# An antibody Fv against a SUI1 domain-containing protein

The binder covered a mixed surface on its target, an amniote SUI1 domain-containing protein: loops rich in aspartate and glycine, beside helices bearing both charged and nonpolar side chains.

Target sequence: MSAIQNLHSFDPFADASKGDELLPGGAEDYIHIRIQQRNGRKTLTTVQGIADDYDKKKLVKAFKKKFACNGTVIEHPEYGEVIQLQGDQRKNICQFLIEIGLAKDDQLKVHGF

Starting Fv: VH: QVQLQESGPGLVKPSETLSLTCTVSGFLIAIISWHWVRQAPGKGLEWLGVIDYDEDTSYNTPFTSRLTISVDTSKNQFSLKLSSVTAADTAVYYCARRQYRAFDHWGQGTLVTVSS VL: EIVLTQSPDFQSVTPKEKVTITCRASQSVSNYLHWYQQKPDQSPKLLIKHASQSISGIPSRFSGSGSGTDFTLTINSLEAEDAATYYCQQSLSLSTTFGQGTKLEIK

Modelled complex:
């Protein structure tokens, strides 16, 4: 339970709905926040599309402290660096990203509602 | 709410060092890069340089021998020093955050006059 | 060094007119071209990023187009408050550069 699963054995986007909710990162500068609910009740939250200008490892450190959760940065073949957090952190992430000025409300695409 | 505020002396004598500090509030300074841009009176914008989250710097070519940008994460501040100034260095100096390759937040700017 | 050349340098305009400002890059910058507005005694304000992407809080009358070397900022129905100097910026290179500026004044 202490470690977030490795990308090689788990695709955090496997449960995404077809095309409309799963977007490649890039040109529109949207930050995509998704949840994945695996067998049973464990939930993971992924954050995709944070600018390359950011140190995502330090940002994950701040998330873990602020939300009292586990987290890591994973490398996705198609989407690049993706932040993965334990639990449903969608509201916490949105609030924090807006609070620190990393994103505005209209830049956040929250999936799985 | 991210805010950037420049501070420092508004008057600097020729040949001395211009020194400015940008104080960042409402944002974690250590997770992104930070920039200095200046604007001489009646002129356009001129990029001076950047310090990234690993404290590596990159300076615009005309300034490489005179410019130093540094960061103090404990104070959430980054700083500019420009040595051997002349009247040509009189300008409004801005600190700025770059996100998605664009400057989305700017300080108010501070005028620095280089005069005897 | 990537040089950005804006046209015109200065334009006197009438409210409600459509205004276009161009920016030409000395080499391709892909879509890494951004537009800023600067009113007198104020800091620059980001209007358009990545050639054509809108910014939250910016009036919809502002739009951008182009790619590669030729870019245009359009104000579809000029308001008096749009009197300002406009700059383009390329961010393809590590050493980012700005155009020389286009000053718009209201007749």
């Amino acid at each position: 339970m202490s470690a977030i699963q490795n990308l090689h054995s788990f695709d955090p986007f496997a449960d995404a709905s077809k095309g409309d909710e799963l977007l490649p990162g890039g040109a529109e500068d949207y930050i995509h926040i998704r949840i994945q609910q695996r067998n049973g009740r464990k939930t993971l939250t992924t954050v995709q599309g944070i600018a390359d200008d950011y140190d995502k490892k330090k940002l994950v450190k701040a998330f873990k402290k602020k939300f009292a959760c586990n987290g890591t940065v994973i490398e996705h073949p198609e989407y690049g660096e993706v932040i993965q957090l334990q639990g449903d952190q969608r509201k916490n992430i949105c609030q924090f990203l807006i609070e620190i000025g990393l994103a505005k409300d209209d830049q956040l695409k929250v999936h799985g509602f | 709410q991210v805010q950037l505020q420049e501070s420092g002396p508004g008057l600097v004598k020729p040949s001395e060092t211009l020194s400015l500090t940008c104080t960042v509030s409402g944002f974690l300074i250590a997770i992104i890069s930070w920039h200095w841009v200046r604007q001489a009176p009646g002129k356009g914008l001129e990029w001076l340089g950047v310090i990234d989250y690993d404290e590596d710097t990159s300076y615009n070519t005309p300034f490489t021998s005179r410019l130093t940008i540094s960061v103090d994460t404990s104070k959430n501040q980054f700083s500019l020093k420009l040595s051997s100034v002349t009247a040509a260095d009189t300008a409004v100096y801005y600190c700025a955050r770059r996100q998605y390759r664009a400057f989305d937040h700017w300080g108010q700017g501070t005028l620095v006059t280089v005069s005897s | 060094e990537i040089v950005l050349t804006q046209s015109p340098d200065f334009q006197s305009v009438t409210p409600k007119e459509k205004v276009t400002i161009t920016c030409r890059a000395s080499q391709s910058v892909s879509n890494y071209l951004h537009w800023y507005q600067q009113k007198p005694d104020q800091s620059p304000k980001l209007l358009i990023k990545h050639a054509s992407q809108s910014i939250s809080g910016i009036p919809s009358r502002f739009s951008g187009s182009g790619s590669g070397t030729d870019f245009t900022l359009t104000i579809n129905s000029l308001e008096a408050e749009d009197a300002a100097t406009y700059y383009c910026q390329q961010s393809l290179s590590l050493s980012t550069t700005f155009g020389q500026g286009t000053k718009l004044e209201i007749k």

Every structure and binding outcome described here was computed, not measured. Numbering is sequential along each chain rather than by an antibody scheme, and binder residues are marked heavy or light.

## Trial 1: Heavy Ala30 to Glu

With glutamate in place of heavy Ala30, the predicted complex was about equally stable, so the starting Fv remained the working design. In CDR-H1, the alanine backbone had hydrogen-bonded to target Lys58. Glutamate only grazed that lysine, forming no salt bridge despite its complementary charge.

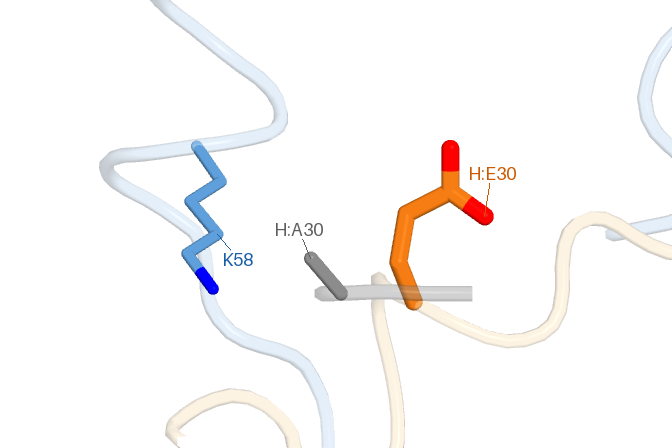
Glutamate (orange) in place of heavy Ala30 (gray), with target Lys58 (blue). In every panel, a dashed line is a polar contact in that particular model; the discussion ignores those that don't recur across predictions.

## Trial 2: Heavy Arg98 and Gln99 to Gly, light Thr96 to Ser

Glycines in place of heavy Arg98 and Gln99, with serine in place of light Thr96, yielded a binder predicted to grip less firmly than the working design. In CDR-H3, the arginine had paired with target Asp53, while the glutamine hydrogen-bonded to target Tyr54 and the Leu102 backbone. The threonine had no steady contact. The variant could not be placed confidently; glycines probably both removed those bonds and loosened the loop.

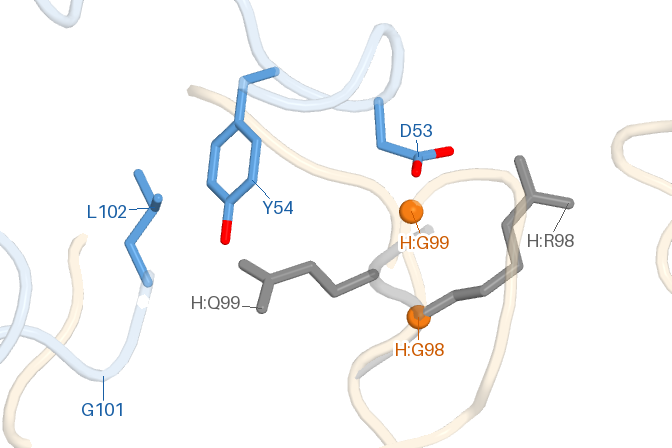
Glycines in place of heavy Arg98 and Gln99, overlaid on the earlier pose, with target Asp53, Tyr54 and Leu102.

## Trial 3: Heavy Arg98 and Gln99 to Gly, light Leu94 to Ser

When the same glycines went in with serine in place of light Leu94, predicted affinity fell, again without a reliable pose. The leucine had made no lasting contact, so the shared glycines were the likely cause.

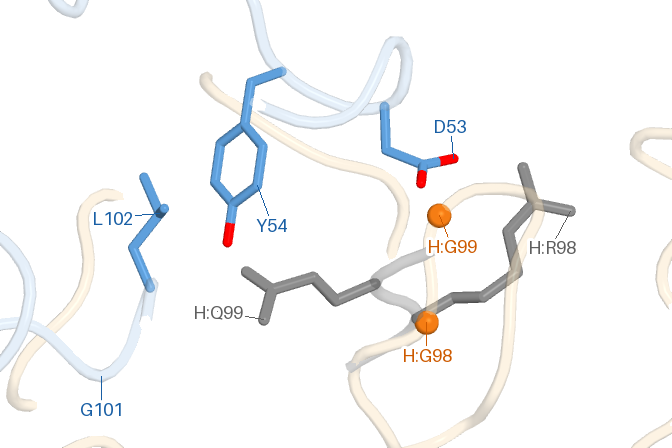
Glycines in place of heavy Arg98 and Gln99, superimposed on the earlier pose beside target Asp53 and Tyr54.

## Trial 4: Heavy Phe27 to Arg, Ile32 to Leu, Ser33 to Asn

Following substitution with arginine, leucine and asparagine in place of heavy Phe27, Ile32 and Ser33, the modelled complex was less stable. The phenylalanine had rested against target Tyr54, Ile100, Gly101 and Leu102, and the isoleucine against target Asp53 and Tyr54; the serine only brushed Asp53. A charge may have suited the phenylalanine's largely nonpolar site poorly, but no trustworthy pose emerged.

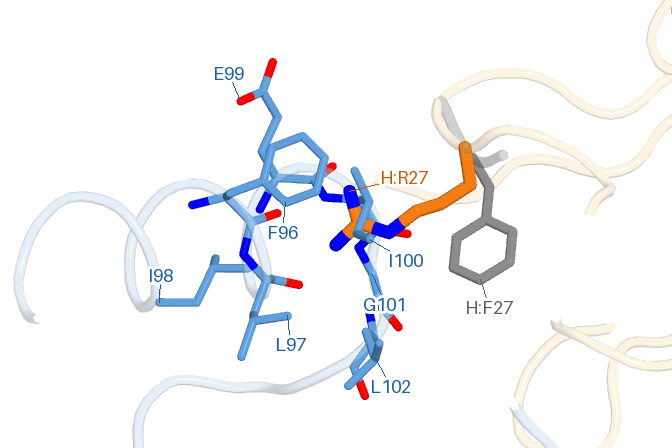
Arginine in place of heavy Phe27, overlaid on the earlier pose, with target Ile100, Gly101 and Leu102.

## Trial 5: Heavy Ile31 to Trp, Asp54 to Gly, light Ser93 to Gly

Tryptophan in place of heavy Ile31, with glycines in place of heavy Asp54 and light Ser93, yielded a binder predicted to grip more firmly. It became the working design.

The isoleucine had touched target Tyr54 and Lys58. The broader indole also reached target Leu59, Ala62, Phe96 and Ile100, though a backbone hydrogen bond to target Asp55 disappeared. Burying this nonpolar patch plausibly helped, but losing heavy Asp54 also removed a like charge near target Asp55, so the credit was uncertain. Neither glycine made steady contact. Elsewhere, heavy Arg101 gained a backbone hydrogen bond to target Asp53.

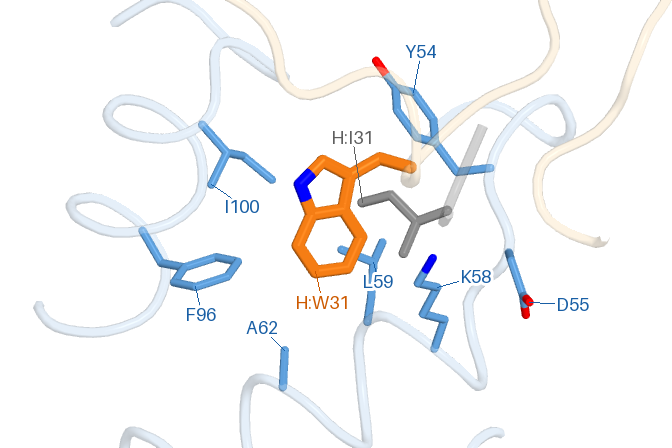
Tryptophan in place of heavy Ile31, with target Tyr54, Lys58, Leu59, Ala62, Phe96 and Ile100.

## Trial 6: Heavy Tyr53 and Arg98 to Lys, Tyr100 to Asn

With lysines in place of heavy Tyr53 and Arg98, and asparagine in place of heavy Tyr100, predicted affinity held, and the substitutions were not kept. Heavy Lys98 lost the salt bridge to target Asp53, while heavy Lys53 bonded to that aspartate's backbone. Asparagine exchanged the tyrosine's contacts with target Gly49 and Ala51 for a hydrogen bond to target Asp29. Gains and losses apparently balanced.

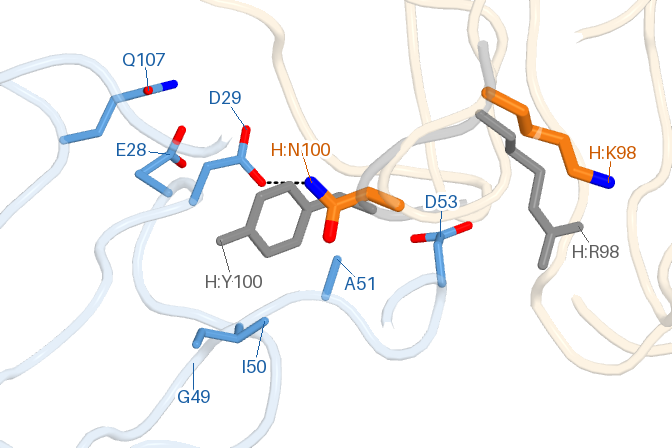
Asparagine and lysine in place of heavy Tyr100 and Arg98, with target Asp29, Ala51 and Asp53.

## Trial 7: Heavy Arg97 to Trp, Tyr100 to Lys, Arg101 to Gln

With tryptophan, lysine and glutamine in place of heavy Arg97, Tyr100 and Arg101, the computed complex was far less stable. Heavy Arg97 had only skimmed the target, but the tyrosine had covered target Ala51, and heavy Arg101 had formed a salt bridge with target Asp52. Losing that ring and charge pair could explain the drop, though the variant's pose was unresolved.

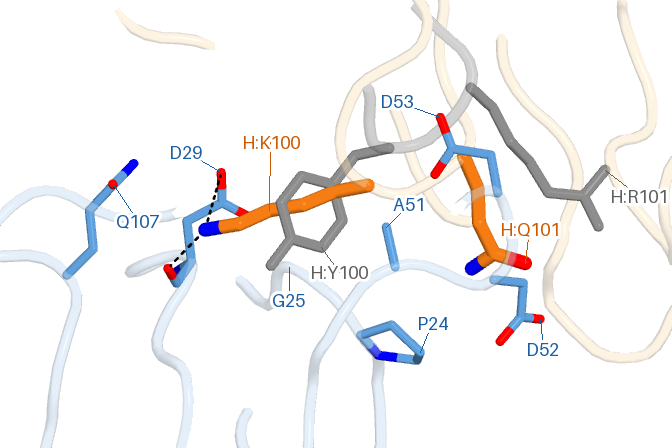
Lysine and glutamine in place of heavy Tyr100 and Arg101, with target Ala51, Asp52 and Asp53.

## Trial 8: Heavy Trp31 to Ala, Tyr53 to Phe, Tyr100 to Met

Alanine, phenylalanine and methionine in place of heavy Trp31, Tyr53 and Tyr100 yielded a binder expected to grip far less firmly, with no dependable pose. Alanine presumably left the tryptophan's patch uncovered, and methionine lacked the hydroxyl for bonding to the target Gly49 backbone. Phenylalanine retained the ring that had lain against target Tyr54 and Asp55.

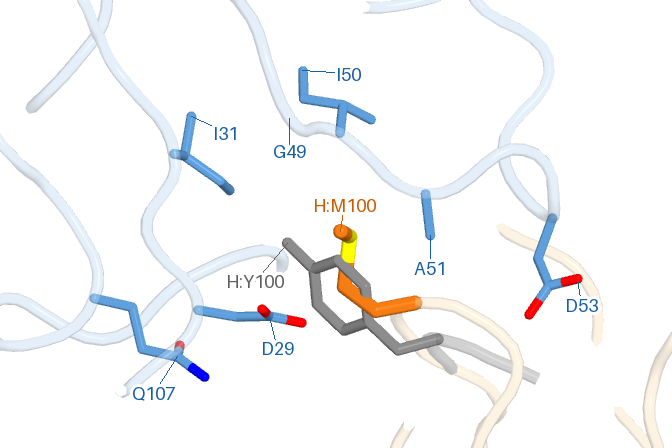
Methionine in place of heavy Tyr100, with target Gly49, Ala51 and Asp53.

## Trial 9: Heavy Phe27 to Ser, Ala30 to Glu, Phe103 to Leu

When serine, glutamate and leucine were put in place of heavy Phe27, Ala30 and Phe103, predicted affinity rose, and all three were carried forward.

Serine gave up the ring's packing against target Tyr54, Gly101 and Leu102, but neighbouring heavy Leu28 now settled against target Ile100 with a backbone-to-backbone hydrogen bond. Perhaps the smaller residue let CDR-H1 fit better around the tryptophan. Glutamate kept the backbone bond to target Lys58, and heavy position 103 had no steady contact before or after. No substitution could be credited alone.

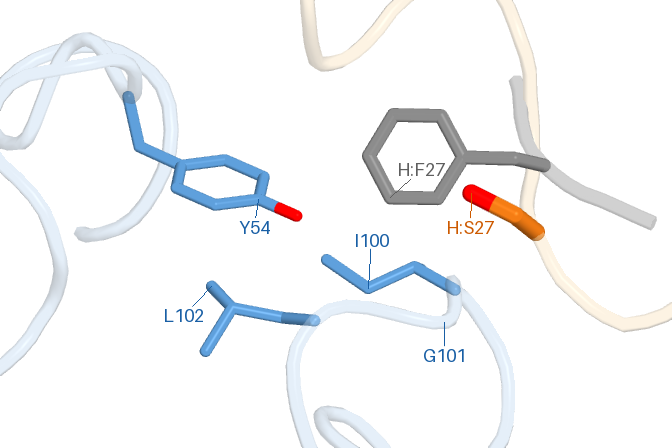
Serine in place of heavy Phe27, with target Tyr54, Ile100, Gly101 and Leu102.

## Trial 10: Heavy Ser27 to Phe, Leu28 and Trp31 to Ile

With phenylalanine in place of heavy Ser27 and isoleucines in place of heavy Leu28 and Trp31, the predicted complex was far less stable, its geometry uncertain. Both residues that had packed against target Ile100 were altered, and restoring the phenylalanine evidently did not compensate.

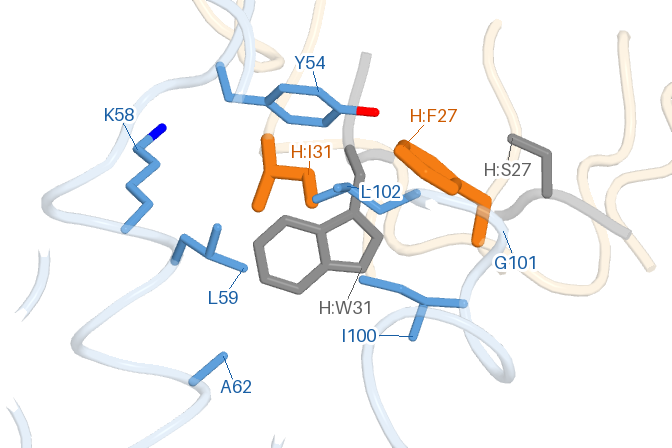
Isoleucine and phenylalanine in place of heavy Trp31 and Ser27, with target Tyr54, Leu59 and Ile100.

## Trial 11: Heavy Trp31 to Ile, Tyr53 to Phe, light Ile55 to Val

Isoleucine and phenylalanine in place of heavy Trp31 and Tyr53, with valine in place of light Ile55, gave a far weaker predicted grip and no convincing pose. The indole was gone, as was the hydroxyl that had bonded to the target Asp53 backbone. Light Ile55 had no persistent contact, making the heavy substitutions likelier causes.

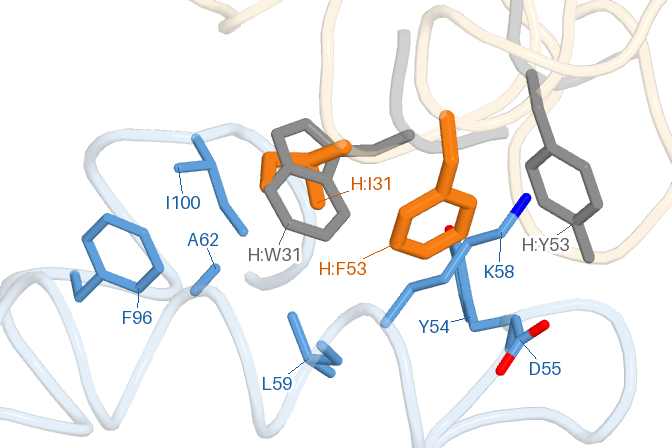
Isoleucine and phenylalanine in place of heavy Trp31 and Tyr53, with target Tyr54, Asp55 and Phe96.

## Trial 12: Heavy Trp31 to Ile, Ser58 to Tyr, light Thr96 to Trp

With isoleucine and tyrosine in place of heavy Trp31 and Ser58, and tryptophan in place of light Thr96, computed affinity fell sharply. Of the replaced residues, only heavy Trp31 had steadily engaged the target, again implicating its loss. Without a reliable pose, crowding by the new rings remained possible too.

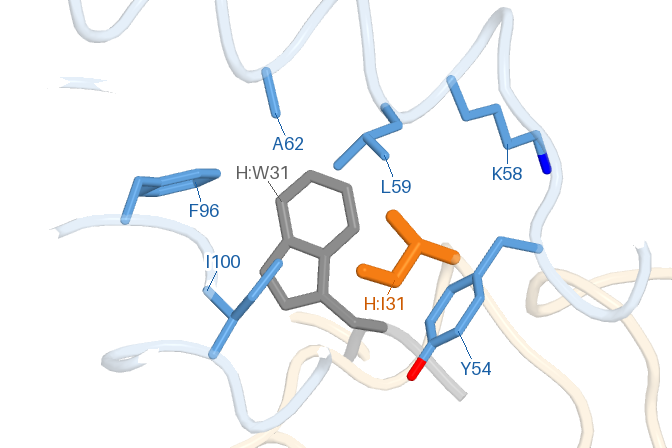
Isoleucine in place of heavy Trp31, with target Leu59, Ala62, Phe96 and Ile100.

## Trial 13: Heavy Leu28 to Pro, Trp31 to Ile, Gln99 to Lys

Following substitution with proline, isoleucine and lysine in place of heavy Leu28, Trp31 and Gln99, the modelled complex was far less stable. No clear pose emerged, but all three had held the target: leucine at Ile100, tryptophan across the helical patch, and glutamine at Tyr54 and Leu102. Proline, lacking an amide hydrogen, may also have broken the leucine's backbone bond.

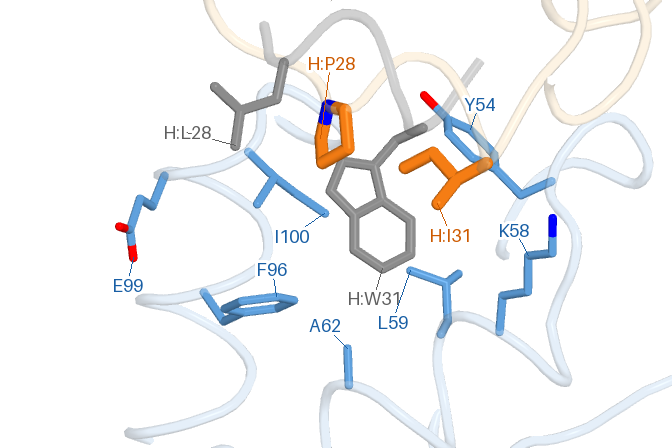
Isoleucine and proline in place of heavy Trp31 and Leu28, with target Tyr54, Phe96 and Ile100.

## Trial 14: Heavy Gly54 to Asp

Aspartate in place of heavy Gly54 yielded a binder predicted to grip more firmly, and it became the working design. Neither residue contacted the target steadily, so direct contacts did not explain the gain. Elsewhere, heavy Tyr100 regained its bond to the target Gly49 backbone, while heavy Tyr53 lost its bond to target Asp53. This reversion suggested that removing the aspartate had not driven the gain in trial 5.

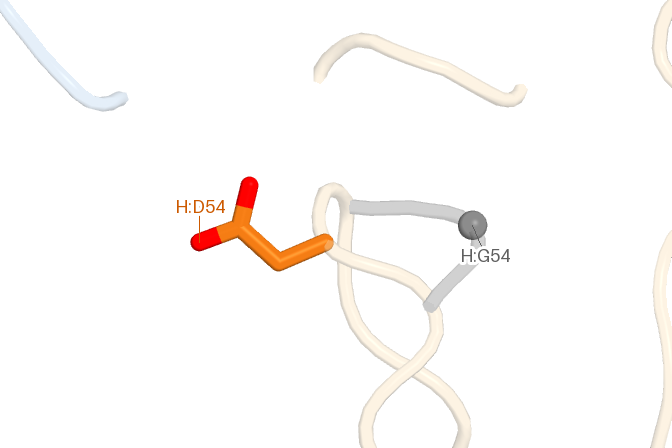
Aspartate in place of heavy Gly54, with the old binder overlaid on the new pose and no target residue near enough to draw.

## Trial 15: Heavy Trp31 to Ile, Tyr53 to Phe, light Gln53 to Glu

When isoleucine and phenylalanine were put in place of heavy Trp31 and Tyr53, and glutamate in place of light Gln53, predicted affinity fell steeply. Isoleucine touched target Tyr54, Lys58 and Leu59 and recovered the backbone bond to target Asp55, but fell short of target Ala62, Phe96 and Ile100. Phenylalanine still lay against target Asp55. Where glutamine had touched target Glu28, glutamate brought like charges together, possibly adding a penalty.

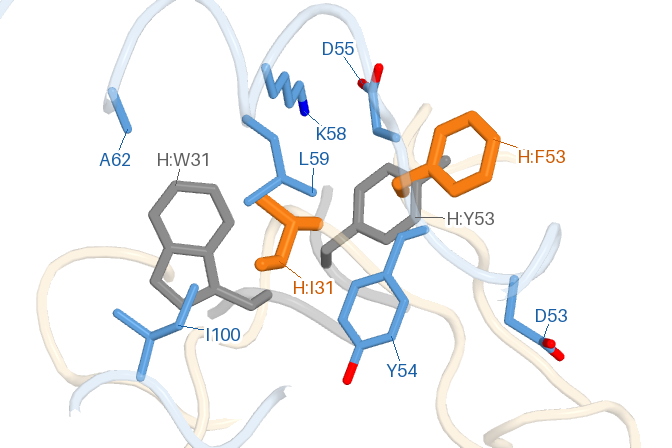
Isoleucine and phenylalanine in place of heavy Trp31 and Tyr53, with target Tyr54, Asp55, Lys58 and Leu59.

## The resulting design and what the target wants

The best design came from trial 14, carrying heavy Ser27, Glu30, Trp31 and Leu103 and light Gly93. It was predicted to bind far better than the start, with moderate confidence in its interface.

Final Fv: VH: QVQLQESGPGLVKPSETLSLTCTVSGSLIEWISWHWVRQAPGKGLEWLGVIDYDEDTSYNTPFTSRLTISVDTSKNQFSLKLSSVTAADTAVYYCARRQYRALDHWGQGTLVTVSS VL: EIVLTQSPDFQSVTPKEKVTITCRASQSVSNYLHWYQQKPDQSPKLLIKHASQSISGIPSRFSGSGSGTDFTLTINSLEAEDAATYYCQQSLGLSTTFGQGTKLEIK

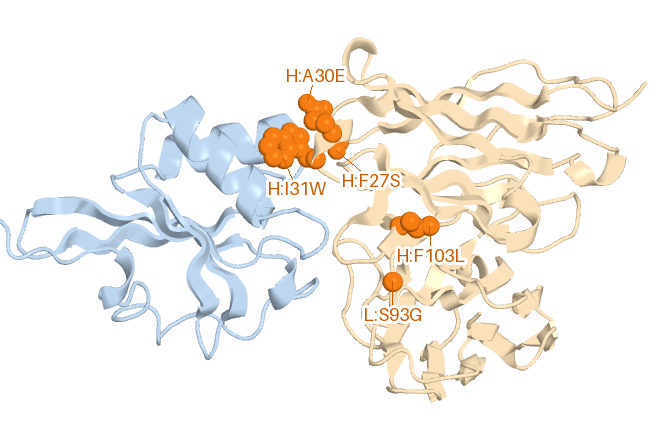
The final complex, with the target pale blue, the binder pale orange and side chains differing from the start as orange spheres.

The predictions favored a large aromatic side chain at heavy 31, spanning target Tyr54, Lys58, Leu59, Ala62, Phe96 and Ile100. Every variant that gave up this tryptophan fared far worse, although it was never changed alone. Beside it, the favored combination had a small residue at heavy 27 and leucine at heavy 28 against target Ile100.

Along the acidic surface, the favored design paired heavy Arg98, heavy Arg101 and light Lys49 with target Asp53, Asp52 and Asp29, respectively. Heavy Gln99 and Tyr100 supplied hydrogen bonds and packing, though one set of polar replacements at heavy 53, 98 and 100 was tolerated. Aspartate was preferred to glycine at heavy 54, apparently indirectly.

On evidence from combined substitutions, the predictions argued against shrinking heavy 31, putting glycines at heavy 98 and 99, neutralizing heavy 101, or placing an acid beside target Glu28.